Substitutions in a nanobody directed at a glutaredoxin-like domain

The target was a glutaredoxin-like domain from Corynebacterium mycetoides.

Target sequence: MKNVALMVRSTCGSCDRVARQIQPVVSAAGASLELVDVDRDPEMAAEYGDRVPVVVIDGEEFACWEVDNDDLAAELAD

Starting nanobody, numbered sequentially along the chain: DVQLVESGGGLVQPGGSLRLSCAASESIFSGNPMAWYRQGPGEQRELVAVITVRGRPSYADSVKGRFTISRDNAKNMVYLLMSNLRPEDTAVYYCNRTRNAPWGQGTQVTVSS

Predicted complex (target, then binder):
Amino acid sequence: MKNVALMVRSTCGSCDRVARQIQPVVSAAGASLELVDVDRDPEMAAEYGDRVPVVVIDGEEFACWEVDNDDLAAELAD
Amino acid sequence: DVQLVESGGGLVQPGGSLRLSCAASESIFSGNPMAWYRQGPGEQRELVAVITVRGRPSYADSVKGRFTISRDNAKNMVYLLMSNLRPEDTAVYYCNRTRNAPWGQGTQVTVSS
Repeated sequence: MKNVALMVRSTCGSCDRVARQIQPVVSAAGASLELVDVDRDPEMAAEYGDRVPVVVIDGEEFACWEVDNDDLAAELAD
Repeated sequence: DVQLVESGGGLVQPGGSLRLSCAASESIFSGNPMAWYRQGPGEQRELVAVITVRGRPSYADSVKGRFTISRDNAKNMVYLLMSNLRPEDTAVYYCNRTRNAPWGQGTQVTVSS
């Protein structure tokens, strides 16, 4: 089972939209989805904060800002 | 020890094109997403484009459709093809990994009519 983390922050207007966009794809793939607030950790904020939302699959960055659901579905089926 | 070398900048007219290159050390490049940043006169450095290890690009809204990031994992190279350049694209361009690392000197891009 793959784990999807969506790196987000409270000031990110598009983060909630992207979370809702990908939820069905993640669920259909049998993967988990976790929203991770980057502002809990200064190092995480420095790494991801300028490009939230960031999709990370099993610790490897997949996409930032926007994501194509077909691309995500293919990656999760891999 | 020089870990990042940007090149390919220059003076170009609006509507023109440039291709930037970045030679990165193995330690910065291998296994990491790579990115281009830019810093205009009197501005903070801003993220322009990111490319994942597997080659998936992402772009800031200001450059979507005009810029193309790519990487060559065999040569530890990152490229930025810039098309339809505008005066507001004038900046020093830097490449780096998305995690904290020492910056290179950058390469100056000037778009001037």

All structures and outcomes described here were computed, and none was measured in an experiment.

Step 1. Thr52→Leu, in the binder's CDR2, ranked lower than the starting design, which was retained. The threonine had rested against Glu61 and Phe62 on a strand of the target, whereas the leucine variant could not be placed reliably. A larger, purely hydrophobic side chain may have been a poor neighbour for the charged glutamate.

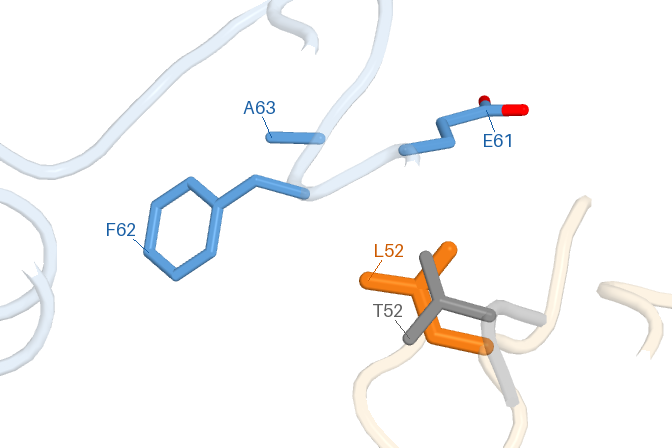
Thr52→Leu beside target Glu61, Phe62 and Ala63, with the old side chain in gray, the new one in orange and target residues in blue. In every panel, a dashed line is a polar contact in that particular model; the discussion ignores those that don't recur across predictions.

Step 2. Arg54→Tyr, also in CDR2, was predicted to boost binding and was carried forward. The arginine had formed a salt bridge with Glu75 on a target helix. Tyrosine lay against Phe62, Asp71, Ala74 and Glu75 and hydrogen-bonded to both the side chain and backbone of Glu75, so broader contact probably outweighed the lost charge. Elsewhere, binder Pro33 reached target Phe62, and binder Arg99 gained a hydrogen bond to the backbone of target Gly59.

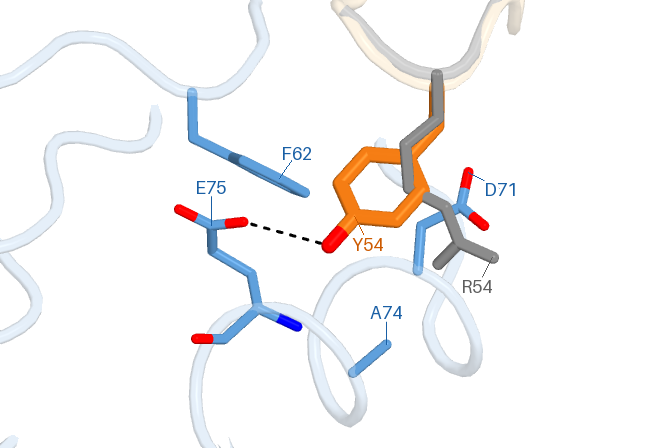
Arg54→Tyr with target Phe62, Asp71, Ala74 and Glu75, the old binder overlaid on the new pose.

Step 3. With Pro33→Val + Tyr54→Arg + Arg99→Lys, one in each CDR, computed binding went up again, giving a new best design so far. The pose shifted, and the restored Arg54 formed salt bridges with both Glu60 and Glu75 of the target. Val33 kept the proline's contact with Glu61 but not Phe62. Lys99 lay against target Glu47, where arginine had engaged Gly59 and Glu60, and binder Ser58 regained a hydrogen bond to the backbone of target Cys64. The double salt bridge may have contributed, but no single substitution could be credited.

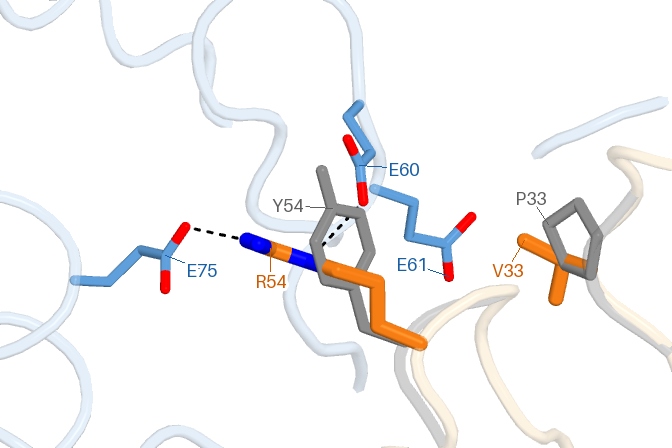
Tyr54→Arg and Pro33→Val with target Glu60, Glu61 and Glu75, the old binder overlaid on the new pose.

Step 4. Thr52→Arg + Pro57→Thr + Tyr59→Met, all in CDR2, ranked higher and became the best design so far. Where threonine had touched only target Glu61, Arg52 extended along Glu61, Phe62 and Ala63 and formed a salt bridge with the glutamate. Binder position 57 had no persistent contact before or after, and position 59 only grazed target Trp65 in either form. The arginine, whose length and charge suit this acidic strand, was therefore the likeliest contributor.

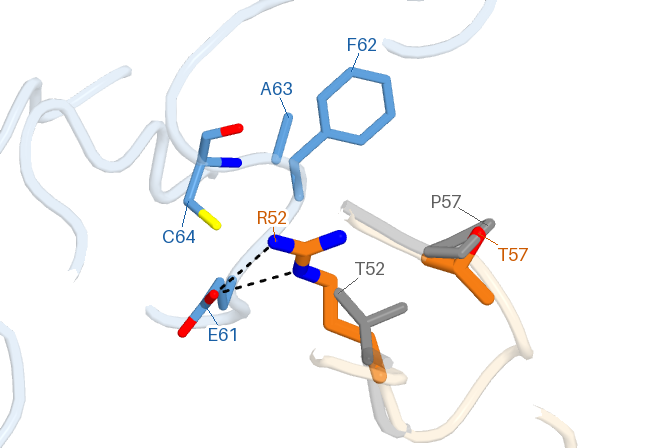
Thr52→Arg and Pro57→Thr with target residues Glu61 to Cys64.

Step 5. Predicted affinity was far lower for Val33→Ala + Arg52→Thr + Lys99→Arg, spread over the three CDRs, and the step 4 design stayed in place. Thr52 gave up the salt bridge to target Glu61, and the smaller Ala33 only brushed that residue and Arg51. Arg99 left target Glu47 for a salt bridge with Asp50, but came close to the like charge of target Arg9. Binder Thr98 also lost its packing against target Arg51. New contacts from binder Val50 and Arg56 evidently did not compensate.

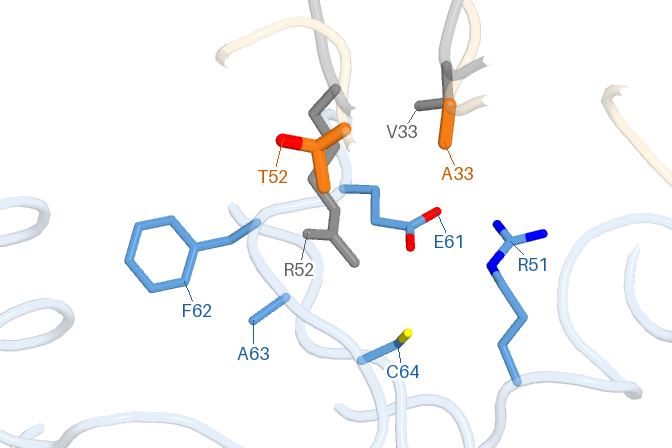
Arg52→Thr and Val33→Ala with target Arg51 and Glu61 to Cys64.

Step 6. Arg54→Ile + Thr98→Asp + Lys99→Ala, in CDR2 and CDR3, was predicted to be very harmful and was discarded. No dependable pose was found. Arg54 had paired with target Glu60 and Glu75, Thr98 had hydrogen-bonded to Arg51 in a target loop, and Lys99 had rested on Glu47 in a helix. Removing two positive charges and adding a negative one plausibly worked against this largely acidic surface.

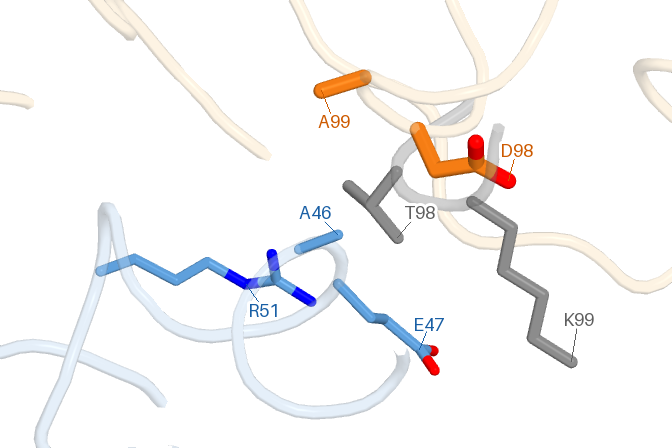
Thr98→Asp and Lys99→Ala with target Ala46, Glu47 and Arg51, the variant overlaid on the earlier design's pose.

Step 7. Val50→Arg + Arg54→Asn + Lys99→Tyr, again in CDR2 and CDR3, ranked far below the step 4 design and had no convincing pose. Binder Val50 had sat just within reach of target Arg51, Glu61 and Cys64, so an arginine there risked crowding and repulsion from Arg51. The other substitutions removed the positive charges facing target Glu60, Glu75 and Glu47. Any of these effects could have mattered.

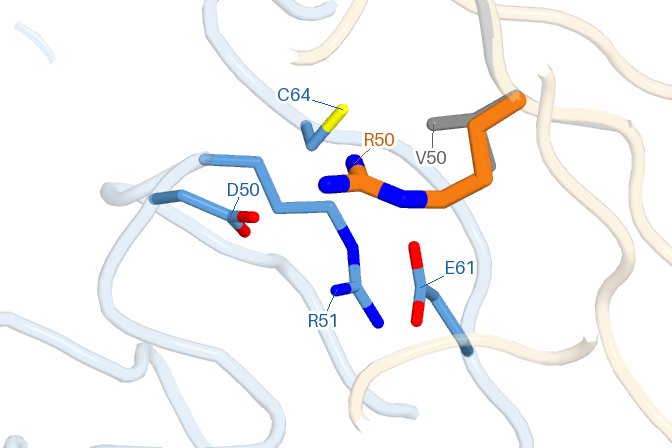
Val50→Arg with target Asp50, Arg51, Glu61 and Cys64, the variant overlaid on the earlier design's pose.

Step 8. Computed binding went down sharply with Ser58→Ala alone, in CDR2, and the substitution was not kept. The serine had hydrogen-bonded to the backbone of target Cys64 and lain against Trp65 in the adjoining loop. Alanine differs only in lacking the hydroxyl, yet the binder no longer settled into a reliable position. This suggested that the hydrogen bond helped to fix CDR2 against the strand.

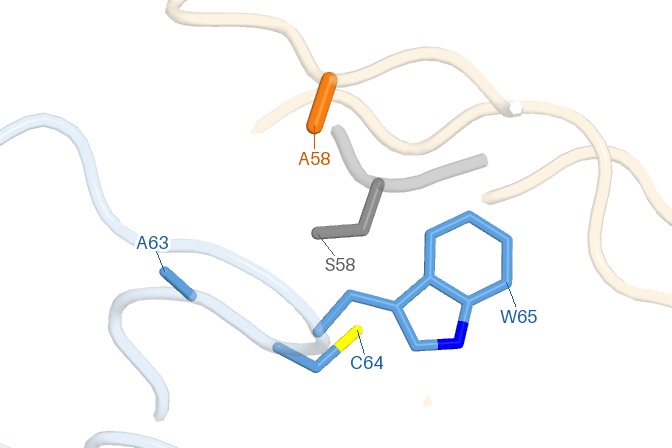
Ser58→Ala with target Ala63, Cys64 and Trp65.

Step 9. Arg52→Trp + Arg54→Tyr + Ser58→Phe, all in CDR2, was predicted to diminish binding greatly and was set aside. The three aromatic residues displaced the salt-bridge partners of target Glu60, Glu61 and Glu75, along with the hydroxyl that had bonded to Cys64. The pose was too uncertain to show new contacts, and lost polar pairings could not be distinguished from excess bulk as the cause.

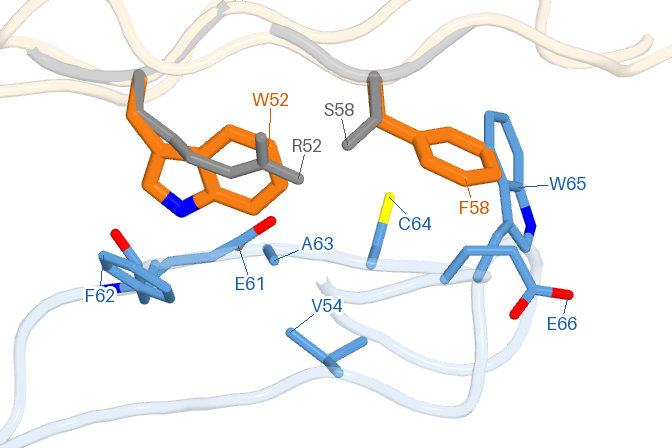
Arg52→Trp and Ser58→Phe with target Val54 and Glu61 to Glu66, the variant overlaid on the earlier design's pose.

Step 10. For Val33→Asn + Thr98→Phe + Lys99→Arg, in CDR1 and CDR3, predicted affinity was much lower, and the step 4 design remained. The original residues had contacted target Glu61, Arg51 and Glu47, respectively, but the variant yielded no trustworthy pose. Phenylalanine is much larger than threonine and cannot supply its side-chain hydrogen bond to Arg51, which offered one possible explanation among the three changes.

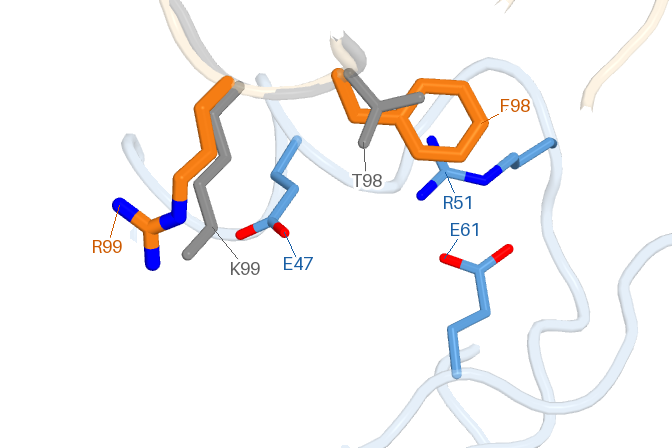
Lys99→Arg and Thr98→Phe with target Glu47, Arg51 and Glu61, the variant overlaid on the earlier design's pose.

Step 11. Arg52→Thr + Met59→Tyr + Lys99→Pro, in CDR2 and CDR3, ranked far lower and was dropped. Thr52 still touched target Glu61 but lost the salt bridge and the reach to Phe62 and Ala63. Tyr59, like methionine, only skimmed target Trp65. Pro99 stayed against target Glu47, although it carried no complementary charge and may have constrained the loop. Binder Val50 and Ser58 gained packing on target Cys64 without offsetting the loss.

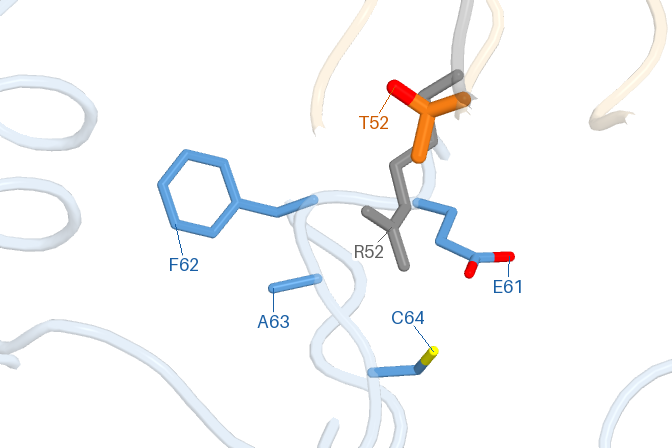
Arg52→Thr with target residues Glu61 to Cys64.

Step 12. The single CDR3 substitution Thr98→Val was predicted to be strongly harmful and was not adopted. Valine has nearly the shape of threonine and still lay against target Arg51, but the hydrogen bond to that residue disappeared. Leu47 in the binder's framework also lost contact with target Asp50. The comparison pointed to the hydroxyl as the valuable feature of position 98.

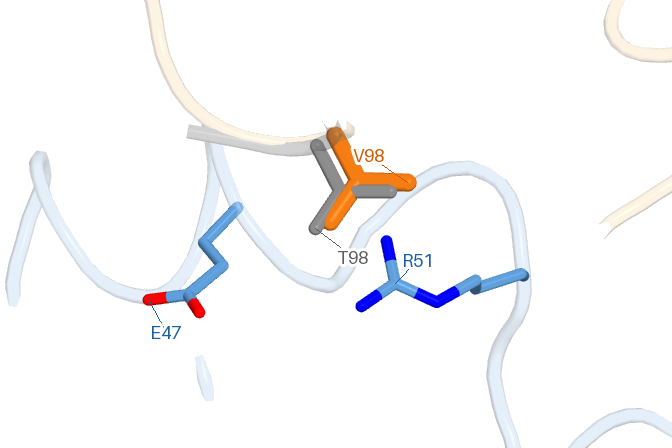
Thr98→Val with target Glu47 and Arg51.

Step 13. With Arg52→Thr on its own, computed binding went down, so the arginine was kept. Contact from this CDR2 position shrank to target Glu61 alone, without a salt bridge, although binder Val50 and Ser58 gained packing on Cys64 and binder Arg56 on Asp71. This isolated a benefit of Arg52 and supported the reading of step 4. The decline was smaller than in steps 5 and 11, implying that the accompanying substitutions there had added costs.

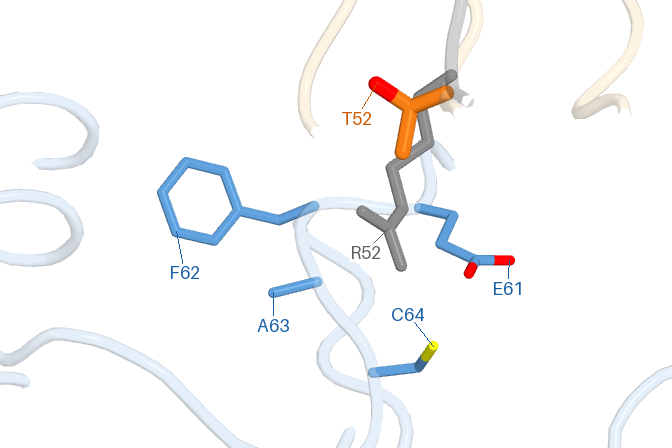
Arg52→Thr with target Glu61, Phe62, Ala63 and Cys64.

Step 14. Arg54→Tyr, applied alone to CDR2 of the step 4 design, ranked far lower and was rejected. It removed the partner of target Glu60 and Glu75 and left the pose unresolved. The same substitution had been predicted to help in step 2, when the arginine bridged only to Glu75 and binder Arg99 was available to pair with Glu60. The preference at position 54 thus appeared to depend on the pose and the surrounding sequence.

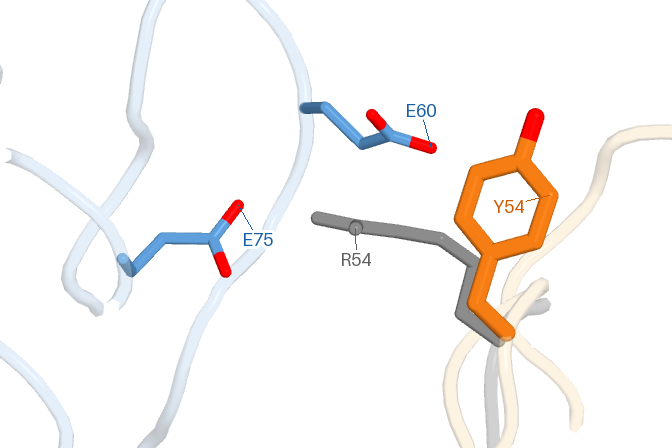
Arg54→Tyr with target Glu60 and Glu75.

Step 15. Arg52→Ser + Arg56→Val + Thr98→Val, in CDR2 and CDR3, was predicted to diminish binding severely, leaving the best design so far unchanged. No reliable pose emerged. Arg56 had lain against target Phe62, hydrogen-bonded to its backbone and formed a salt bridge with Asp71 on the helix. Valine could not reproduce that charge pairing, but its cost was obscured by the simultaneous loss of Arg52 and the Thr98 hydroxyl, both already implicated in the interface.

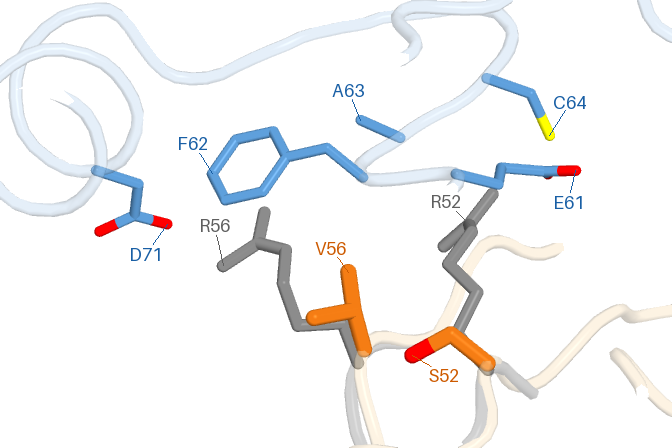
Arg52→Ser and Arg56→Val with target Glu61 to Cys64 and Asp71, the variant overlaid on the earlier design's pose.

Step 16. Predicted affinity was far lower with Val50→Ile + Arg54→Gly + Arg56→Asn, all in CDR2, and the variant was not retained. Isoleucine slightly enlarged a residue that had made only marginal contact, while the other substitutions removed the charges paired with target Glu60, Glu75 and Asp71. The lost salt bridges seemed the likelier cause, though the absence of a credible pose left this open.

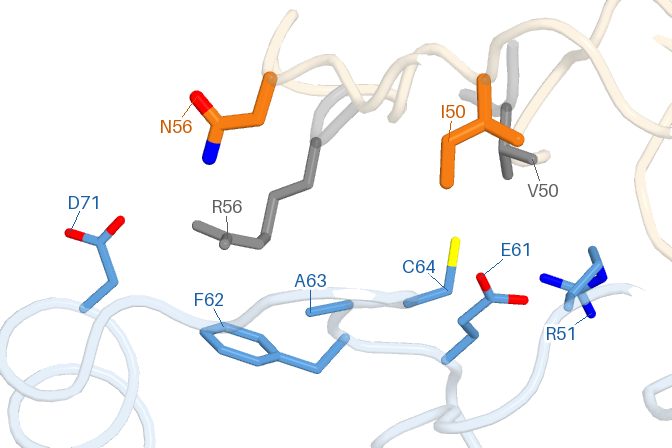
Arg56→Asn and Val50→Ile with target Arg51, Glu61 to Cys64 and Asp71.

The best design overall was that of step 4, which ranked far higher than the start and had a confidently predicted interface. It carried Pro33→Val + Thr52→Arg + Pro57→Thr + Tyr59→Met + Arg99→Lys.

Final sequence: DVQLVESGGGLVQPGGSLRLSCAASESIFSGNVMAWYRQGPGEQRELVAVIRVRGRTSMADSVKGRFTISRDNAKNMVYLLMSNLRPEDTAVYYCNRTKNAPWGQGTQVTVSS

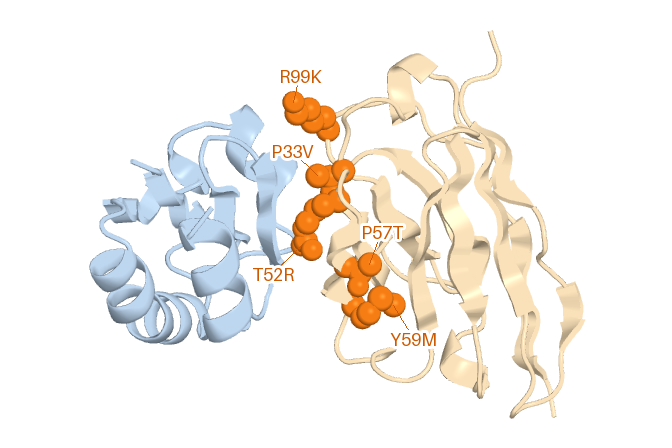
The whole final complex, with the target in pale blue, the binder in pale orange and side chains that differ from the start as orange spheres.

The predictions favored long, positively charged CDR2 side chains against the target's acidic strand and helix: Arg52 for Glu61, Arg54 for Glu60 and Glu75, and Arg56 for Asp71 and the Phe62 backbone. They also favored two small hydroxyl-bearing residues, Ser58 for the backbone of target Cys64 and Thr98 for target Arg51. Single substitutions supported binder positions 52, 54, 58 and 98, whereas Arg56 was changed only in combination.

Around this core, binder Val33 rested on target Glu61 and Lys99 on Glu47, though neither was tested alone. The unvaried framework residues Leu47 and Ala60 covered target Trp65, with Leu47 also reaching Asp50 and Arg51. In this pose, the predictions argued against removing either hydroxyl, shortening Arg52, or trading the CDR2 arginines for neutral side chains, even the tyrosine at position 54 that had suited an earlier arrangement.